# Editing an antibody Fv against the kinase HipA

The target is the serine/threonine-protein kinase HipA from Chitinophaga, possibly a single domain of it: MYTSGNVYYNRQLAGVIAATTNGYTFTYDAAYLRHPQALPVSLTLPLTEGAYFSQQLFPFFDGLIPEGWLLDIAAKRWGLKTYDRFALLLHTCQDAIGAVSIIPHSSMS

The starting binder is an antibody Fv: VH: QVQLQESGAEVMKPGASVKISCKATGYVFELNPIEWVKQRPGHGLEWIGEIQPEDGETYYNEKFKGKATFTADTSSNTAYMQLSSLTSEDSAVYYCARVTFNASYWGQGTTLTVSS VL: DIELTQSPATLSVTPGDSVSLSCRASQSVDSLLHWYQQKSHESPRLLIKYATKLMSGIPSRFSGSGSGTDFTLSINSVETEDFGMYFCQQESEETSTFGGGTKLEIK

Folding the sequences together gives this model.
Amino acid sequence: MYTSGNVYYNRQLAGVIAATTNGYTFTYDAAYLRHPQALPVSLTLPLTEGAYFSQQLFPFFDGLIPEGWLLDIAAKRWGLKTYDRFALLLHTCQDAIGAVSIIPHSSMS
Amino acid sequence: QVQLQESGAEVMKPGASVKISCKATGYVFELNPIEWVKQRPGHGLEWIGEIQPEDGETYYNEKFKGKATFTADTSSNTAYMQLSSLTSEDSAVYYCARVTFNASYWGQGTTLTVSS
Amino acid sequence: DIELTQSPATLSVTPGDSVSLSCRASQSVDSLLHWYQQKSHESPRLLIKYATKLMSGIPSRFSGSGSGTDFTLSINSVETEDFGMYFCQQESEETSTFGGGTKLEIK
């Protein structure tokens, strides 16, 4: 089971999205933050040191998941519930969506 | 870079079984289905089925139930298709594919020749 | 199973022509219809997914339209690299099938 993913922006490692017991965190990569041309992955997630926290999946990441009838197809293909947003994110977003891709971190269970 | 590498060509006798492999690199193997497709020379494409490597769940085209069996080894990032009770009708090129909402990657194809 | 009928079986054109390839399903597949190109001795290449979604890296001269039972792949100004076989594929809840293909060849 995967509990985190490496978030790439324009093919550069930008940060880590992770599920926790109480919600989700997003943390920019330290090297990314030092890059003089770094852009935030979203206007809702400005560049900062330290972790963002949310009880629900951050709207930016949730918006990457297929919607409508495409969501139903994706959920069925992987045997996931449509409310399991983080699992859907990790299963559907390994290939780039615009500037963003998300490569799951293996928890190696 | 996503890559699917299939095993090499096979020449088999009728009644035998063969196992074709599909080794995946460049993505998290267990999280995406692997599909299998048959193509006889000069013919169209025929979907055999798919496997989800994470839990081993499989779906088969009814025509291939009893003929094809899918497995996956997540430690080696390799999917397998076994074809049993081979006949001349099984002579074809066999592809594995990873097709997602955003991308499509195919193996190079494995040629199977079944002859007496 | 859902049958997919592709027409014409062969389409002979000159580079620069614009063409349309047809795929008809025996029953509605909503928008679960995909288009592939296959050149001689190559693996299939996905061009269009879900009737209209152009895949990354596919030239914009390719487009897809239709829903339900009638689908079209259009190529605006065919280039020499476009000659080959074109297949449609439907994705049902349990199974998938391919059409018989359309050969696009140089006149």
């Amino acid at each position: 089971m995967y509990t985190s993913g490496n978030v790439y922006y324009n093919r550069q490692l930008a940060g880590v999205i992770a599920a926790t017991t109480n919600g989700y965190t997003f943390t920019y990569d330290a090297a990314y933050l030092r890059h003089p041309q770094a852009l935030p992955v979203s206007l809702t997630l400005p560049l900062t040191e330290g972790a963002y926290f949310s009880q629900q999946l951050f709207p930016f990441f949730d918006g990457l998941i297929p919607e409508g009838w495409l969501l139903d197809i994706a959920a069925k293909r992987w045997g996931l519930k449509t409310y399991d947003r983080f699992a859907l994110l990790l299963h559907t977003c390994q290939d780039a969506i615009g500037a963003v891709s998300i490569i799951p971190h293996s928890s190696m269970s | 870079q996503v890559q699917l590498q299939e095993s090499g060509a096979e020449v088999m006798k009728p009644g035998a079984s063969v196992k074709i492999s599909c080794k995946a690199t460049g993505y998290v193997f267990e999280l995406n289905p692997i599909e299998w497709v048959k193509q006889r020379p000069g013919h169209g494409l025929e979907w055999i089925g798919e496997i989800q490597p994470e839990d081993g769940e499989t779906y088969y085209n009814e025509k291939f139930k009893g003929k094809a069996t899918f497995t996956a080894d997540t430690s080696s990032n390799t999917a397998y298709m076994q074809l049993s009770s081979l006949t001349s009708e099984d002579s074809a090129v066999y592809y594995c594919a990873r097709v997602t909402f955003n991308a499509s990657y195919w193996g190079q194809g494995t040629t199977l020749t079944v002859s007496s | 199973d859902i049958e997919l009928t592709q027409s014409p079986a062969t389409l002979s054109v000159t580079p620069g022509d614009s063409v349309s390839l047809s795929c008809r399903a025996s029953q509605s597949v909503d928008s679960l219809l995909h288009w592939y190109q296959q050149k001689s001795h190559e693996s299939p290449r996905l061009l269009i997914k879900y009737a209209t979604k152009l895949m990354s890296g596919i030239p914009s001269r390719f487009s897809g339209s239709g829903s339900g039972t009638d689908f079209t792949l259009s190529i605006n100004s065919v280039e020499t690299e476009d000659f080959g076989m074109y297949f449609c594929q439907q994705e049902s809840e349990e199974t998938s099938t391919f059409g018989g293909g359309t050969k696009l060849e140089i006149k």

The site combines a helical stretch from W69 to W78, a second patch from L90 to D95, and nearby Y2 and P104. Target residues carry no prefix; binder residues are marked H: (heavy) or L: (light) and numbered sequentially along each chain. All structures and binding effects described here come from computation, and none has been measured.

In the starting model, CDR-H1 lies against Y2, H91, Q94 and P104. H:E35 and H:E50 form salt bridges with R77, H:R98 forms one with D95, and the light chain covers W69, L70 and I73. Each trial is compared with the parent, the best design up to that point.

## Trial 1: H:V28D + H:Y105H

This pair is predicted to impair binding. In the parent, H:V28 rests against Y2, Q94 and P104 and hydrogen-bonds to Q94 through its backbone, while H:Y105 only grazes D95. The variant cannot be placed reliably. A carboxylate may suit the largely nonpolar surroundings of H:V28 poorly, but the two effects are not separated.

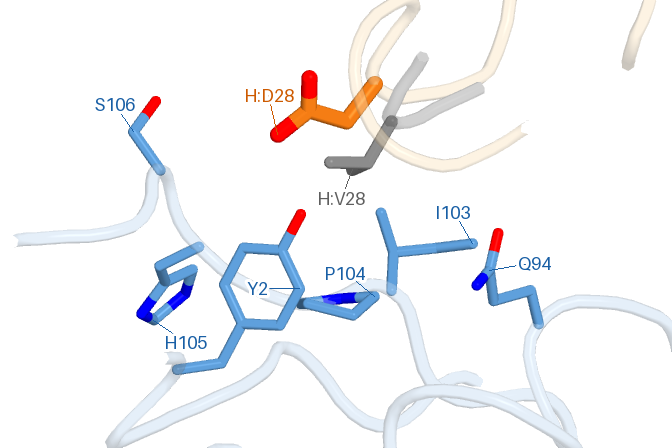
H:V28D near Y2, Q94 and P104, with the old side chain in gray, the new one in orange and target residues in blue. Here and below, any dashes link polar atoms that lie close in one sampled model; some don't hold up in repeat predictions, and the text doesn't count them.

## Trial 2: H:V28F + L:L32F

With two phenylalanines, the design ranks lower. They replace smaller aliphatic side chains, one beside Y2 and P104 and the other against I73, and the binding geometry becomes uncertain. Both positions remain hydrophobic, so size or shape may be the difficulty.

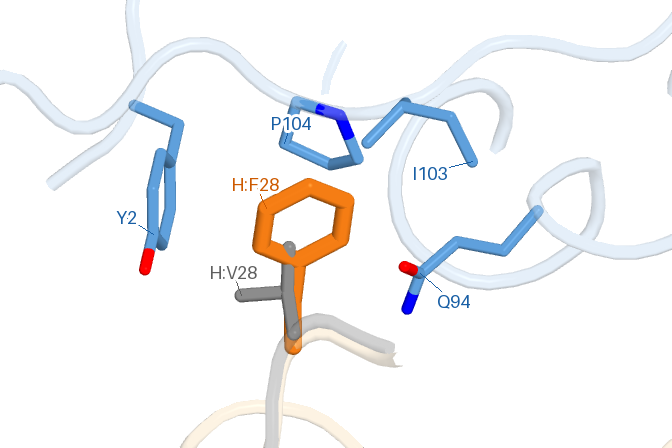
H:V28F, laid onto the parent's pose, beside Y2, Q94, I103 and P104.

## Trial 3: H:E54Y + L:L32R

The modelled interaction gets weaker. The edits replace the glutamate that hydrogen-bonds to H91 and put a charge where leucine met I73. Either could be costly, and the model offers no dependable arrangement to examine.

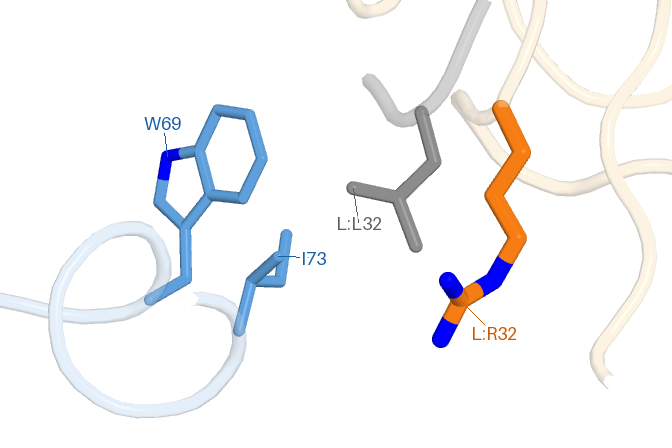
L:L32R with target residues W69 and I73.

## Trial 4: H:E54T + L:L32N

Smaller polar residues at the same positions also make binding less likely, by the model, and leave the pose unresolved. Threonine may be too short to reach H91, and asparagine is a poor partner for the hydrocarbon side chain of I73. The parent remains the starting design.

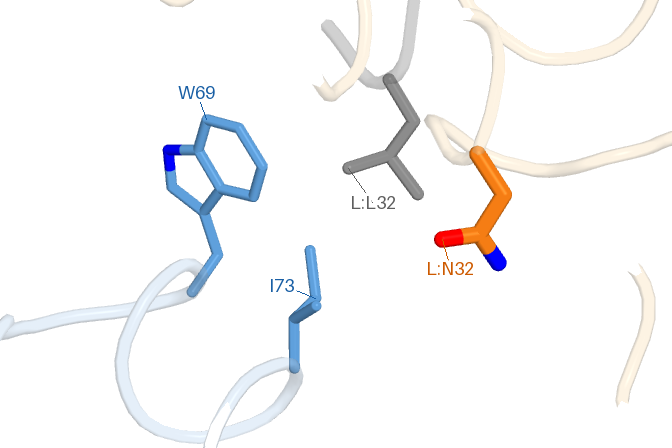
L:L32N beside W69 and I73.

## Trial 5: H:L31Y + H:E50Y + L:E94D

The modelled interaction gets much stronger. H:Y31 keeps the leucine's contacts with Y2, H91 and P104, reaches L90 as well, and hydrogen-bonds to the backbone of Y2, although its backbone bond to W78 is absent. H:Y50 lies against R77 in place of the former salt bridge. Neither residue at L:94 contacts the target consistently.

Side-chain contacts from H:V28 to Q94 and from H:E30 to Y2 are lost. Fuller coverage of the L90–H91 patch is a plausible benefit, but no edit can be credited alone. All three are carried forward.

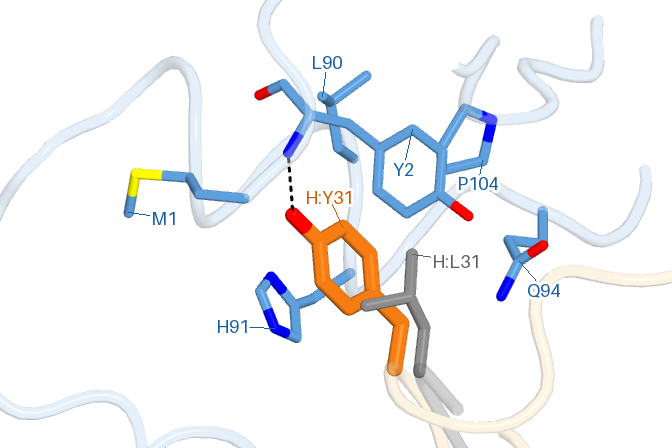
H:L31Y among Y2, L90, H91 and P104.

## Trial 6: H:Y31L + H:T100S

This combination ranks far lower, and the model finds no reliable placement for it. Restoring leucine removes the ring that reached L90. Serine keeps a hydroxyl like the one H:T100 offers D95, but lacks the methyl group that may help it sit against W78. The loss could stem from either position.

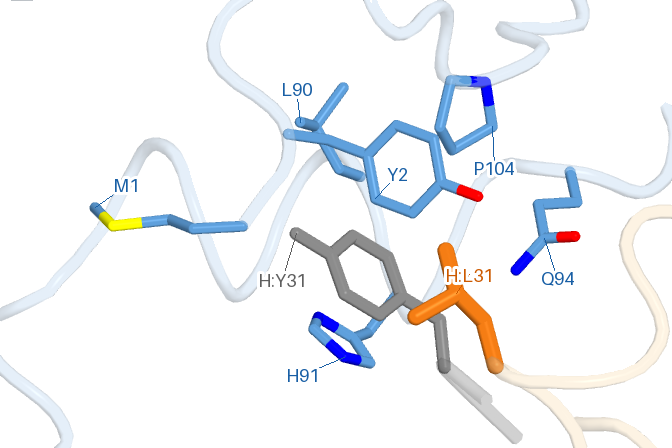
H:Y31L with Y2, L90, H91 and P104.

## Trial 7: H:Q52G + L:Y50M

These edits are predicted to impair binding. H:Q52 hydrogen-bonds to the backbone of K76, R77 and G79 at the end of the helix and leans on R77 and W78; glycine keeps none of this. L:M50 likewise fails to hold the tyrosine's contacts with W69 and L70, and L:S31 leaves W69. Lost contact at both ends of the helix probably explains the decline.

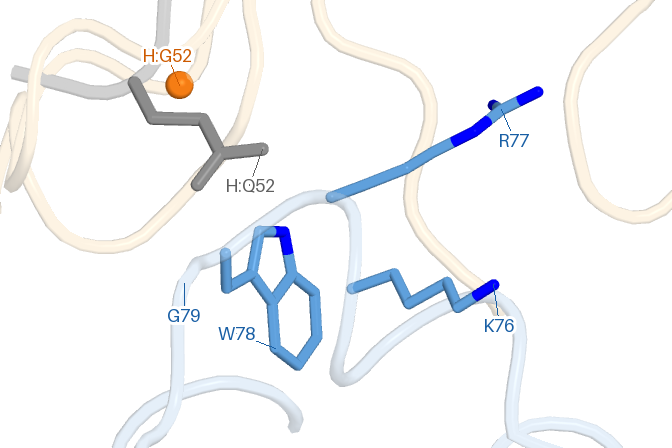
H:Q52G next to K76, R77, W78 and G79.

## Trial 8: H:Y31F + H:T100G

By the model, this variant is much less likely to bind. Phenylalanine keeps the ring at H:31 but drops its hydroxyl, while glycine removes the side chain that met W78 and D95. With no trustworthy pose, it is unclear which matters more.

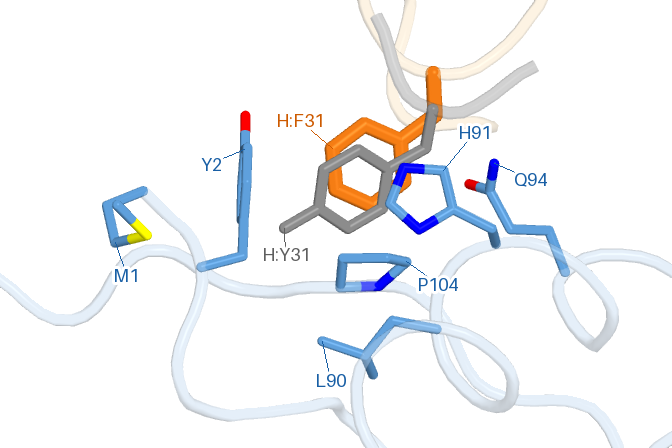
H:Y31F near Y2, L90, H91 and P104.

## Trial 9: H:N32S + H:N102S

The ranking is essentially unchanged. H:S32 gives up the asparagine's hydrogen bonds to Q94 and the H91 backbone and touches W78 instead. H:S102 bonds to the backbone of A96, where asparagine made only glancing contact. H:Q52 adds a bond to the W78 backbone, and H:Y105 engages D95. Gains and losses may cancel, and the parent is retained.

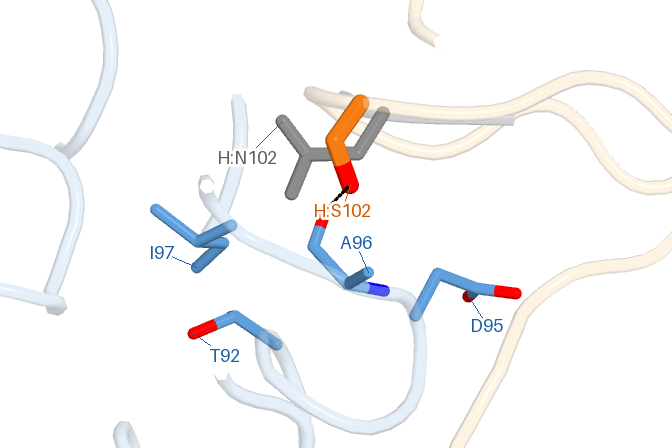
H:N102S alongside T92, D95, A96 and I97.

## Trial 10: H:Q52R + H:V99I

Together these edits are predicted to improve binding. H:R52 keeps the hydrogen bonds to the K76 and R77 backbone and lies along W78 and G79. Arginine is a long hydrogen-bond donor, suited to the free carbonyls at a helix end. H:I99 forms a backbone hydrogen bond to R77, whereas valine had no consistent contact; this may reflect a small shift of the loop.

H:Y31 regains its backbone bond to W78, while contacts from H:Y27 to Q94, H:Y50 to R77 and H:F101 to T92 disappear. Both edits enter the parent, with their separate contributions unknown.

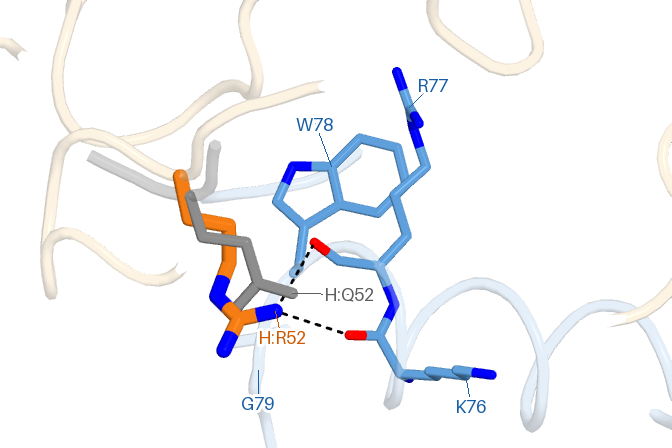
H:Q52R at K76, R77, W78 and G79.

## Trial 11: H:V28I + H:Y31N + H:R52F

The design drops far in the ranking and has no well-defined pose. Asparagine offers much less surface than tyrosine to L90, H91 and P104, and phenylalanine cannot donate hydrogen bonds to the helix end. Isoleucine at H:28 is the mildest change chemically, though it cannot be judged separately.

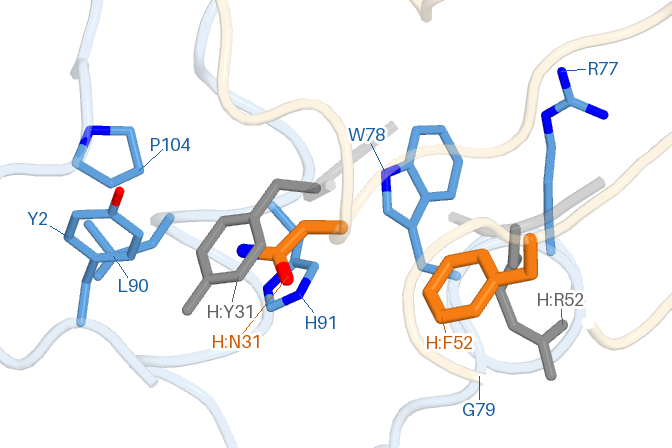
H:Y31N and H:R52F, laid onto the parent's pose, with Y2, R77, W78, L90, H91 and P104.

## Trial 12: H:P33E + H:R52K + H:Y59E

The modelled interaction is much weaker, and its geometry is uncertain. H:P33 sits against R77 and W78, so glutamate puts a charge beside a tryptophan ring and may loosen the loop. Lysine keeps the charge at H:52 but has a smaller hydrogen-bonding group. H:Y59 only brushes K76, and an acid there does not rescue the combination.

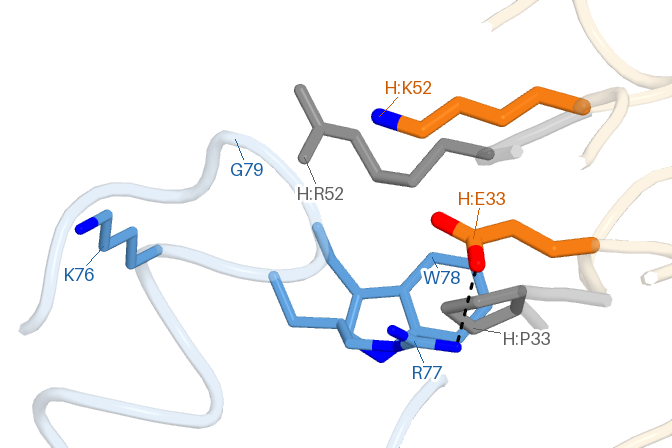
H:R52K and H:P33E around K76, R77, W78 and G79.

## Trial 13: H:Y31L + H:N32S

Predicted binding stays about the same. H:L31 still meets Y2, H91 and P104 and keeps the backbone bond to W78, but loses L90 and the bond to the Y2 backbone. H:S32 no longer bonds to Q94, and H:I99 loses its bond to R77. New contacts from H:E30 to Y2, H:N102 to I97 and H:Y105 to D95 may compensate.

Leucine is thus tolerated at H:31 in this setting, which points toward H:T100S as the liability in trial 6, although the parents differ. Neither edit is kept.

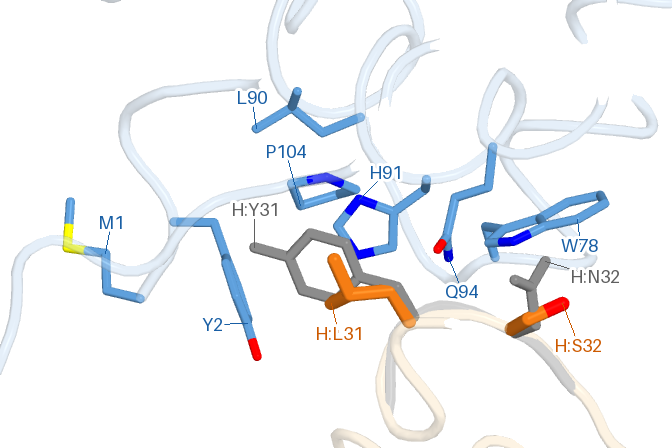
H:Y31L and H:N32S with Y2, W78, L90, H91, Q94 and P104.

## Trial 14: H:P33E + H:T100W

Binding is predicted to be greatly impaired, and the variant cannot be positioned with confidence. Tryptophan removes the hydroxyl that bonds to D95 and may crowd the space near W78. Every replacement of H:T100 so far accompanies a large drop, but H:P33E also appears in trial 12 and could be responsible here.

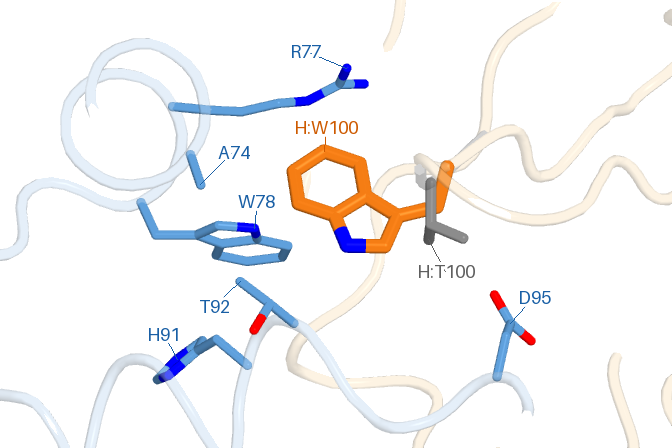
H:T100W among A74, R77, W78, H91, T92 and D95.

## Trial 15: H:Y27I + H:Y105H

This pair ranks higher. H:I27 loses the tyrosine's marginal contact with Q94, and H:H105 only skims D95, as its predecessor did, so direct contacts do not explain the gain. CDR-H1 appears to resettle: H:V28 and H:E30 reach S106, the backbone bond to Q94 passes from H:V28 to H:Y31, and H:V28 loses contact with Y2, as does the hydrogen bond from H:Y31.

Both edits are carried forward. The presence of H:Y105H here suggests that H:V28D was the problem in trial 1, though in a different background.

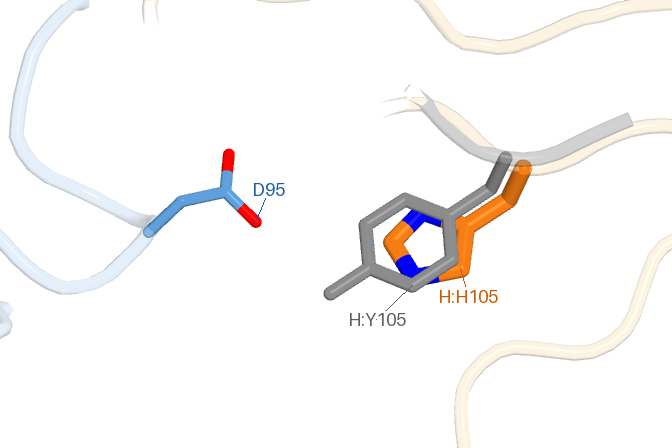
H:Y105H next to D95.

## Trial 16: H:R52S + H:I99W

The model makes this variant far less likely to bind. H:S52 scarcely reaches R77 and loses the arginine's bonds to the helix end. H:W99 contacts I73, R77 and W78, but the backbone bond to R77 is gone. H:P33 leaves R77, and H:F101 and L:Y50 leave I73, suggesting that the large ring displaces its neighbors. New contacts from H:Y50 to R77, H:F101 to L70 and L:S31 to W69 do not make up the difference.

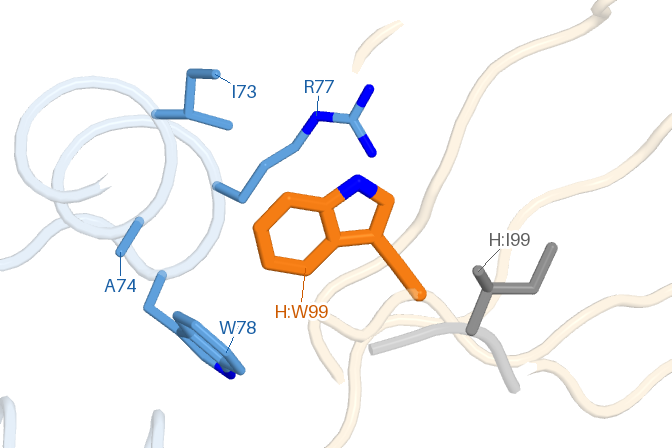
H:I99W against I73, A74, R77 and W78.

## Trial 17: H:E35D + H:R98L + L:L32A

The modelled interaction weakens. H:D35 preserves the salt bridge with R77, but H:L98 abandons the one with D95, and L:A32 loses the leucine's contact, which in this parent is with W69. The bonds from H:E30 to S106 and H:Y31 to Q94 also go, and H:F101 moves from I73 to L70. H:H105 gains a hydrogen bond to D95, probably an incomplete substitute for the charge pair.

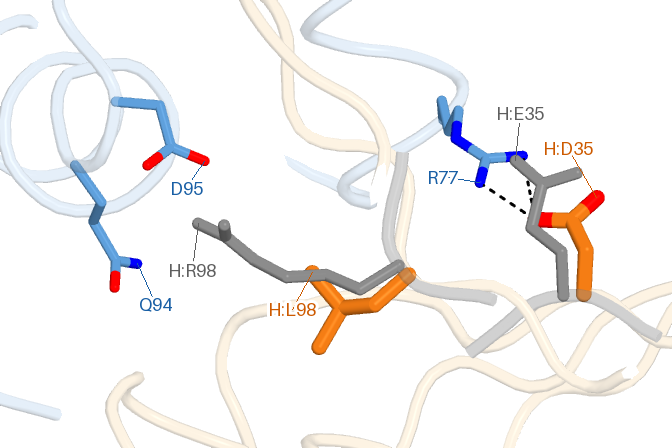
H:E35D and H:R98L with R77, Q94 and D95.

## Trial 18: H:Y31V + H:F101W

The variant ranks below the parent. H:V31 keeps the backbone bonds to W78 and Q94 and touches Y2 and H91, but no longer reaches L90 or P104. H:W101 meets L70 instead of P66, I73 and A74, perhaps because it is too large for the phenylalanine's position. H:E30 switches from S106 to Y2, and H:V28 loses P104 and S106.

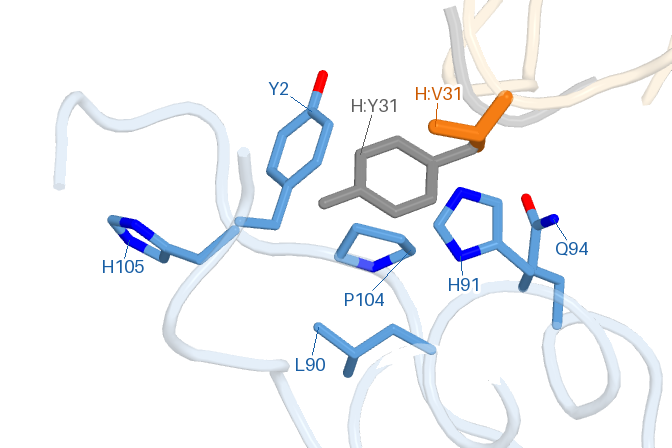
H:Y31V near Y2, L90, H91, Q94 and P104.

## The final design

The best design is that of trial 15, which ranks far above the start and has a confidently predicted interface. It carries H:Y27I + H:L31Y + H:E50Y + H:Q52R + H:V99I + H:Y105H + L:E94D.

Its sequence is: VH: QVQLQESGAEVMKPGASVKISCKATGIVFEYNPIEWVKQRPGHGLEWIGYIRPEDGETYYNEKFKGKATFTADTSSNTAYMQLSSLTSEDSAVYYCARITFNASHWGQGTTLTVSS VL: DIELTQSPATLSVTPGDSVSLSCRASQSVDSLLHWYQQKSHESPRLLIKYATKLMSGIPSRFSGSGSGTDFTLSINSVETEDFGMYFCQQESEDTSTFGGGTKLEIK

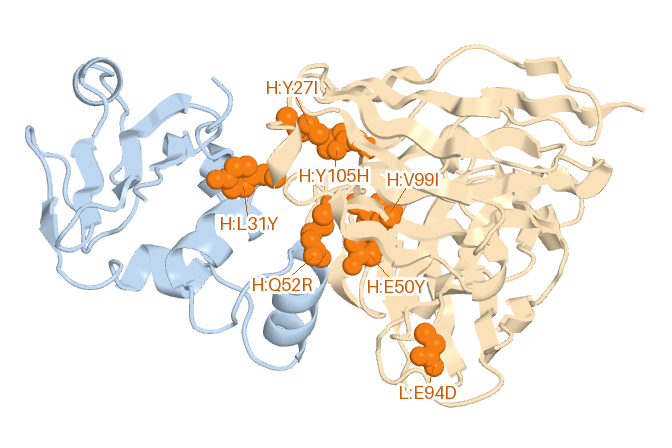
The final complex, with the target in pale blue, the binder in pale orange and side chains that differ from the start as orange spheres.

## What the predictions favor against HipA

The predictions favor a binder that pairs with both R77 and D95: an acid at H:35 for the first, and arginine at H:98 with threonine at H:100 for the second. The end of the helix suits a long hydrogen-bond donor at H:52, such as arginine or glutamine. Proline at H:33 covers R77 and W78, and isoleucine at H:99 bonds to R77 through its backbone. H:E54 supplies a hydrogen bond to H91, while the one from H:N32 to Q94 appears replaceable.

The nonpolar surfaces favor closely fitted side chains. Tyrosine at H:31 spans L90, H91 and P104, with leucine a tolerated alternative, and valine at H:28 adjoins P104. Phenylalanine at H:101 covers P66, I73 and A74, while L:L32 and L:Y50 together cover W69, L70 and I73.

Changes to avoid, according to the model, include acids at H:28 or H:33, short or nonpolar residues at H:52, tryptophan at H:99 through H:101, and replacement of H:R98, H:T100 or L:L32. Because every trial combines edits, these preferences are inferred from patterns, and none is established for a single residue.